# Reading a nanobody interface with UPF0237 protein DDW16_04025

The target, UPF0237 protein DDW16_04025 from Bacillota: MNVKAIVSVIGKDNVGIIAKVSAYLSEIGGNIEDISQTLMQGYFVMIALVDFNKAEVHFAEIEKHFEEMGKKLGLSIRLQREEIFNAMHRI

The starting binder, a nanobody: QVQLVESGGGLVQPRGSLRLSCAASGFTSSILLMSWYRQAPGKEREMVSTINIKSGETNYSDSVKGRFTISRDNAKNTVYLHMNSLKPEDTAVYYCNAITKGSVPWGQGTQVTVSS

Predicted starting complex, target first:
């Protein structure tokens, strides 16, 4: 099963947020493989491709943690599994 | 494991120019993205510019677009911020930041003061 996902962060407060997101990913064994970051009139957007193959937590727990982090910080933090592309070739 | 050191700050007149440097050391092959942030007195730290280390893709805040240029010298593991047409509102401590595979290190900052 594919354990890679895209982590996206959208919001106005970007300094403490990036550090918190990256710290959590490192703590659970997520490996950032690539990253893009852009600025839109006081909003920042970060998109990271993360490999969770060695992560010690289930994907649902990761989703819940990012949802709670986003609520506390007033941000949109989302996680989307890469396996969608694999499902296109199943039959 | 990645350390960042800024240099090049100072006092400059309006419409002047400065070049900031951010030298990276340690496990520099883990660096994915380097950025400049700034913090004026009494304000929140804000992003100024970013550069993706692999692709060279750059981004700028609207307040500095057309005046500041970020560039890199991968052989020296150094990122530069060329600041032109400086204004009093550019006065701040400028911080270098990196996103690595394992950490998000910050430099200690360098002061830029623009006054007439």

The target site pairs a helical surface, including V15, I18, A19, S22 and S26, with strand residues N31 to L39. Numbering runs sequentially along each chain, with no antibody scheme. All structures and binding effects here come from computation, not experiment.

Each trial is compared with the baseline, the best design so far. Replacements are always in the binder.

## 1. What does L to I at position 33 do?

Binder L33, in CDR1, rests against target I35 and Q37.

Result: Predicted binding is reduced, and no reliable pose emerges. Isoleucine branches closer to the backbone, which may fit poorly in these surroundings. L33 stays.

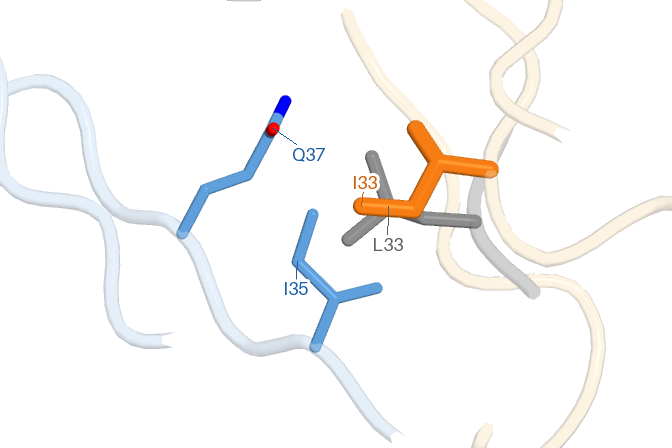
L to I at position 33 near target I35 and Q37, with the old side chain gray, the new one orange and target residues blue. The close-ups each come from a single predicted structure, whose polar contacts are dashed; some don't hold up in repeat predictions, and the text doesn't count them.

## 2. What follows from K to R at position 101?

Binder K101, in CDR3, grazes target N31 and I32.

Result: Predicted binding is essentially unchanged, so K101 stays. Arginine hydrogen-bonds to target N31 and the I32 backbone, but ordering a long, charged side chain may offset the gain.

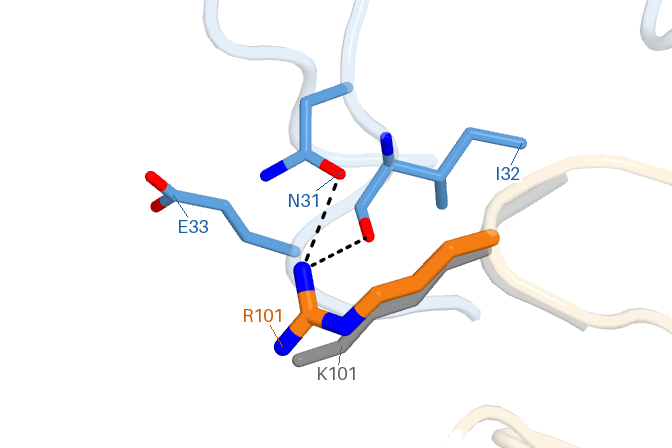
K to R at position 101, with target N31, I32 and E33.

## 3. How do G to Y at position 102 and V to R at position 104 fare?

In CDR3, the G102 backbone hydrogen-bonds to target S26, and V104 lies against target S22.

Result: Predicted binding is sharply reduced, with no dependable pose. Either large side chain could crowd the helix. Neither is kept.

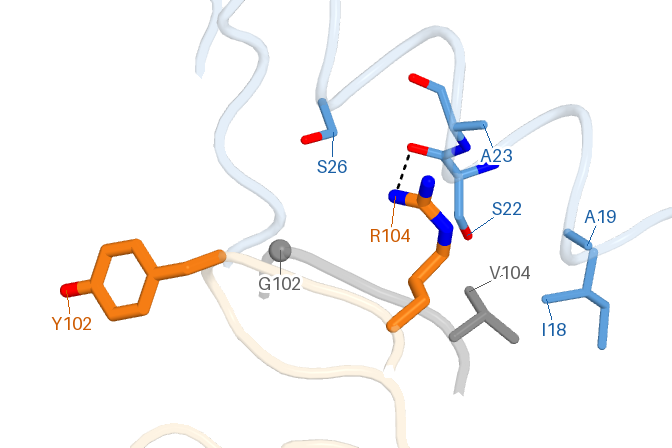
G to Y at position 102 and V to R at position 104, with target A19, S22 and S26.

## 4. What does K to N at position 101 do?

The baseline still has K101, in faint contact with target N31 and I32.

Result: Predicted binding is improved, and N101 enters the baseline. It packs against both residues and hydrogen-bonds to N31 and the I32 backbone. A short, neutral amide may make these bonds more cheaply than arginine. Binder N52 also gains a hydrogen bond to target D34, and binder V104 reaches target I18.

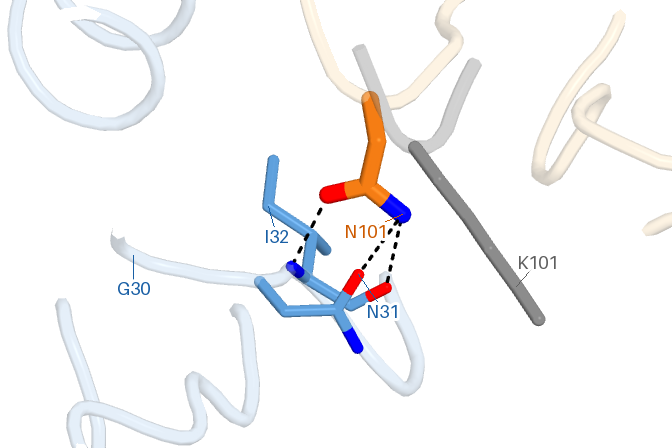
K to N at position 101, with target G30, N31 and I32.

## 5. What about N to E at position 52 and N to R at position 59?

In CDR2, N52 hydrogen-bonds to target D34 and the I35 backbone. N59 bonds to target T38 and the Q37 backbone.

Result: The pair leaves predicted binding reduced and is dropped. The pose shifts: E52 bonds to the Q37 backbone, R59 forms a salt bridge with target D13, and binder K54 forms another with D34. These may not repay the lost asparagine bonds and rearranged framework packing around target V15 and L39.

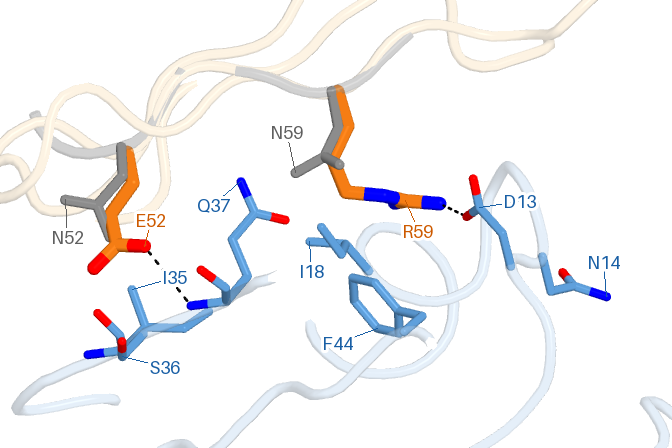
N to E at position 52 and N to R at position 59, with the old binder laid onto the new pose, near target D13, I35 and Q37.

## 6. What happens with V to N at position 104?

Binder V104 now packs against target I18 and A19.

Result: Predicted binding is reduced, so valine stays. N104 touches A19 and hydrogen-bonds to the I18 backbone, but this nonpolar patch probably suits a hydrocarbon side chain better.

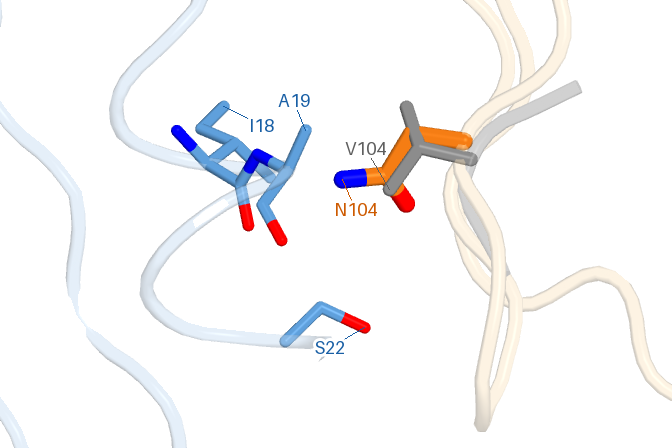
V to N at position 104, with target I18, A19 and S22.

## 7. How do L to V at position 33 and V to W at position 104 fare?

Binder L33 contacts target I35 and Q37, while V104 contacts I18 and A19.

Result: Predicted binding is greatly reduced, and the pose is uncertain. Valine may leave a gap, or tryptophan may clash with the helix. Both are discarded.

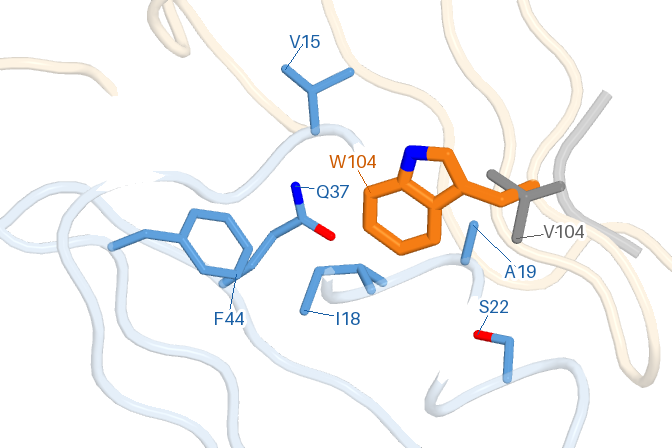
V to W at position 104, with target residues including I18, A19 and S22.

## 8. What follows from I to V at position 99 and G to T at position 102?

In CDR3, I99 packs against target I18 and I35, while G102 only skims S22 and S26.

Result: Together they leave predicted binding improved, and both join the baseline. V99 meets target S22, and the T102 backbone hydrogen-bonds to S26. The pose shifts, giving up framework contacts with target V15 and L39 but adding a salt bridge from binder K54 to target D34. The loop may seat better, though neither replacement can be credited alone.

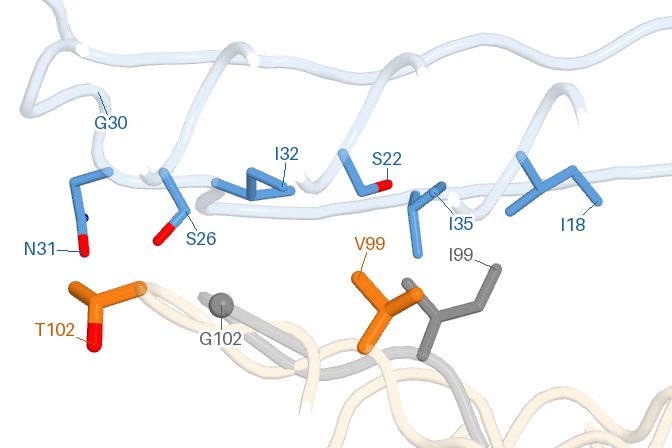
I to V at position 99 and G to T at position 102, with target I18, S22, S26 and I35.

## 9. What does N to S at position 97 do?

Binder N97, at the base of CDR3, just brushes target A19.

Result: Predicted binding is strongly reduced, so N97 stays. Serine makes no lasting target contact, and the K54 salt bridge disappears, as does binder Y37's packing on target G16. Losing so light a touch hardly explains the drop; N97 may support the loop's shape.

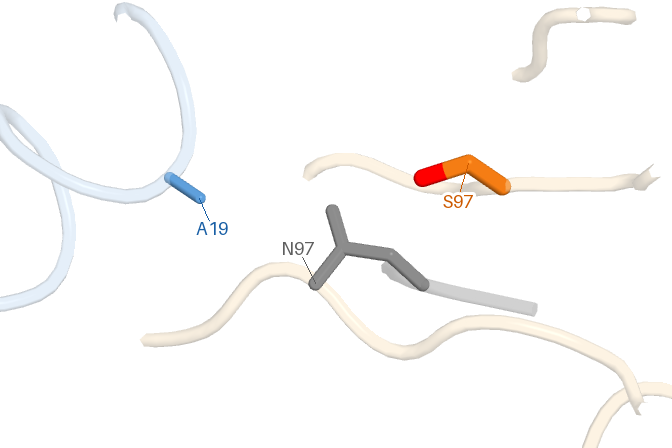
N to S at position 97, with target A19.

## 10. What about K to E at position 54 and S to E at position 103?

Binder K54, in CDR2, pairs with target D34. S103, in CDR3, lightly touches target S26.

Result: Predicted binding is reduced by a wide margin, and neither is kept. E54 has no stable target contact, while E103 remains marginal. Reversing the charge opposite D34 is a plausible cause, but is not tested alone.

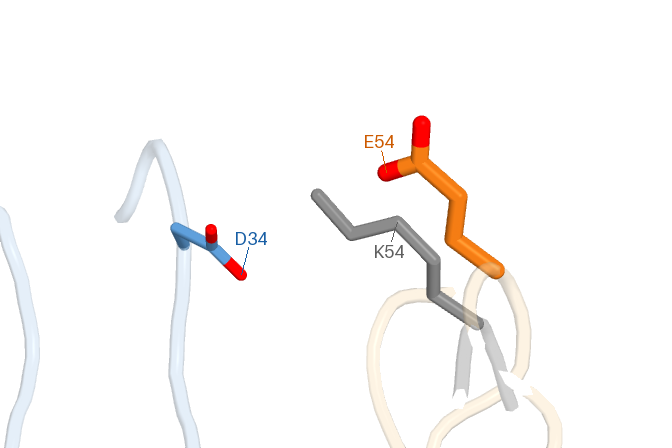
K to E at position 54, with target D34.

## 11. What happens with N to D at position 101?

Binder N101 hydrogen-bonds to the target I32 backbone through both its backbone and its side chain.

Result: Predicted binding is heavily reduced, with no trustworthy pose, so N101 stays. Aspartate has a similar shape but cannot donate a side-chain hydrogen bond, and it may repel nearby target E33.

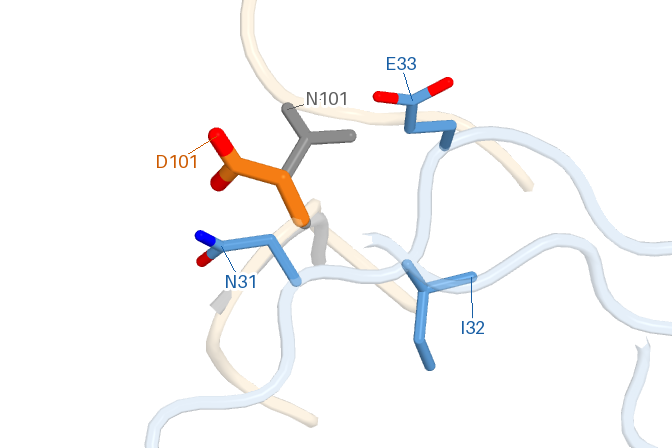
N to D at position 101, with target N31, I32 and E33.

## 12. What does N to L at position 101 do?

The same N101 bonds to target I32 are in place.

Result: Again predicted binding is greatly reduced, and no convincing pose appears. Leucine's nonpolar side chain probably suits this polar strand edge badly. The baseline stands.

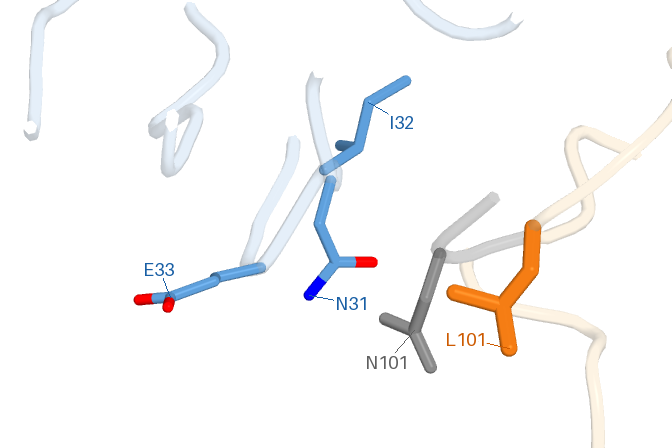
N to L at position 101, with target N31, I32 and E33.

## 13. How do L to Y at position 32 and T to S at position 50 fare?

Binder L32, in CDR1, nestles against target I32 and I35. T50, in CDR2, grazes target Q37.

Result: Predicted binding is sharply reduced, and the pose is unresolved. Tyrosine may be too bulky, or serine may remove useful packing. Both are dropped.

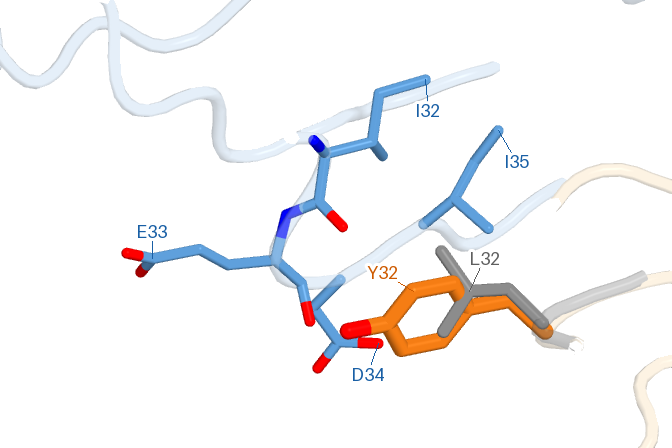
L to Y at position 32, with the variant laid onto the earlier pose, beside target I32 to I35.

## 14. What follows from N to S at position 101 and S to G at position 103?

Binder N101 holds the target I32 backbone, while S103 hardly reaches target S26.

Result: Predicted binding is reduced, and the baseline stands. S101 keeps only the backbone-to-backbone bond, and the G103 backbone bonds to S26. The missing amide or a more flexible loop could be responsible.

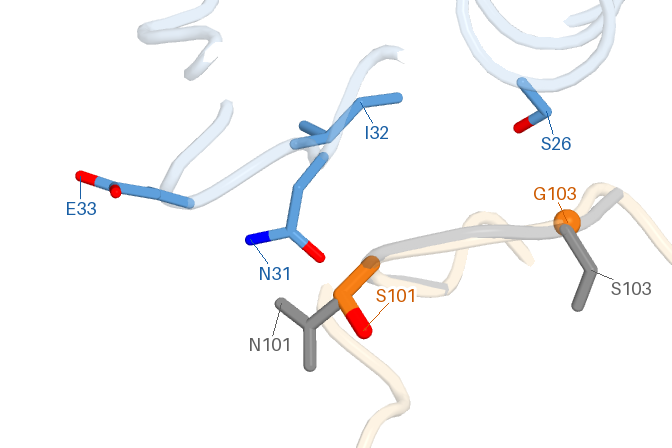
N to S at position 101 and S to G at position 103, with target S26, N31 and I32.

## 15. What about L to I at position 33 and T to V at position 50?

Binder L33 packs against target I35 and Q37, and T50 sits at the edge of contact with Q37.

Result: Predicted binding is improved, and both enter the baseline. I33 packs on target I35 and V50 on target I18. Binder N52 gains a hydrogen bond to Q37, while N59 loses its bonds to the target backbone.

Exchanging threonine's hydroxyl for a methyl plausibly suits I18. Isoleucine at 33 fares differently than in trial 1, so its fit seems to depend on V50 or the intervening replacements.

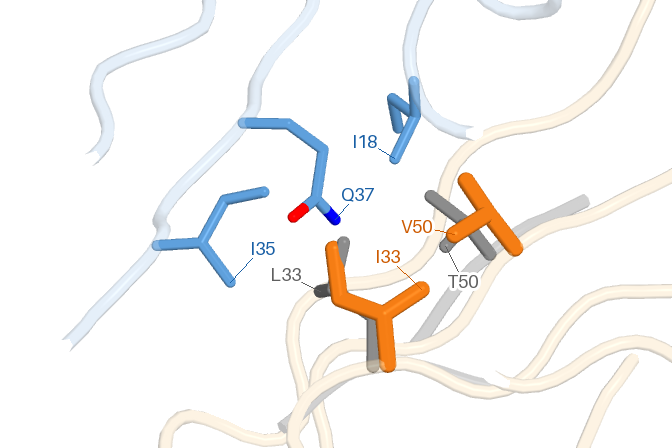
L to I at position 33 and T to V at position 50, with target I18, I35 and Q37.

## 16. What does T to W at position 100 do?

Binder T100, in CDR3, makes slight contact with target I32.

Result: Predicted binding is greatly reduced, with no credible pose, so T100 stays. The contacts offer no explanation, though a large ring might distort the loop.

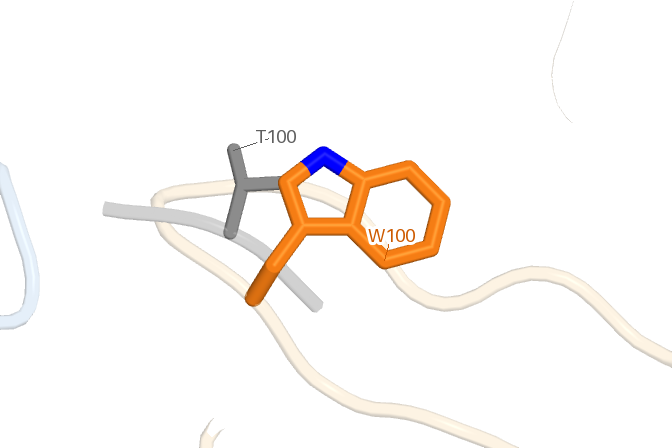
T to W at position 100, with no target residue close enough to draw.

## 17. What happens with N to Q at position 101?

Binder N101 still bonds to target I32 through backbone and side chain.

Result: Predicted binding is about unchanged, and N101 is retained. Glutamine keeps the backbone-to-backbone bond and packs on I32, which may compensate for the lost side-chain bond.

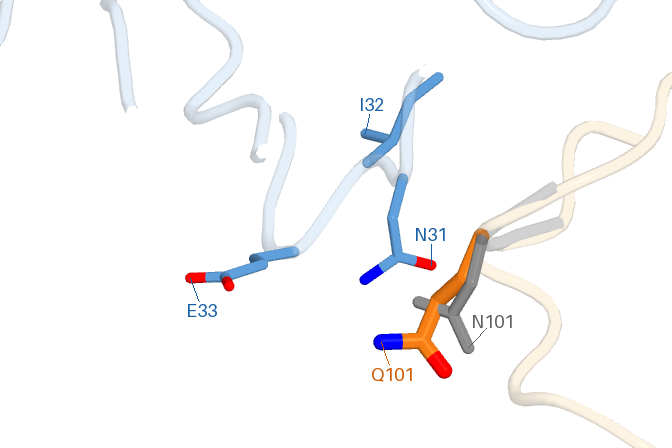
N to Q at position 101, with target N31, I32 and E33.

## 18. What follows from I to W at position 33?

Binder I33 rests against target I35.

Result: Predicted binding is severely reduced, and no pose is well supported. Tryptophan probably overfills the space, so I33 stays.

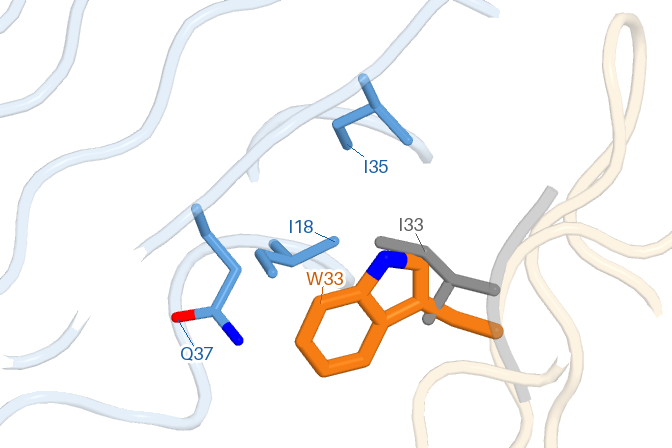
I to W at position 33, with target I18, I35 and Q37.

## The final design

The best design comes from trial 15 and carries I33, V50, V99, N101 and T102. Its predicted binding is greatly improved over the start, with moderate confidence in the modelled interface.

Its sequence: QVQLVESGGGLVQPRGSLRLSCAASGFTSSILIMSWYRQAPGKEREMVSVINIKSGETNYSDSVKGRFTISRDNAKNTVYLHMNSLKPEDTAVYYCNAVTNTSVPWGQGTQVTVSS

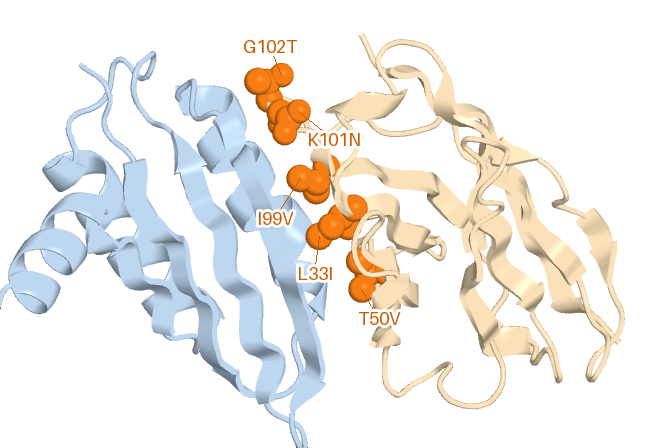
The final complex, with the target pale blue, the binder pale orange and side chains that differ from the start as orange spheres.

## What this target wants

The predictions favor compact nonpolar side chains over the hydrophobic surface. Binder L32 and I33 cover target I35, V50 meets I18, and V99 and V104 lie against the helix at S22. Framework Y37 and M47 contact the region from target V15 to A19.

Along the strand, they favor polar partners: a neutral amide at binder 101 for target I32, lysine at 54 for D34, and N52, E57 and N59 for Q37 and T38. The T102 backbone bonds to target S26, and N97 is worth keeping despite its minimal contact.

They disfavor tryptophan at 33 or 100, aspartate or leucine at 101, and asparagine at 104. Bulky residues at 32, 102 and 104, and glutamate at 54, are also suspect, although each appears only alongside another replacement.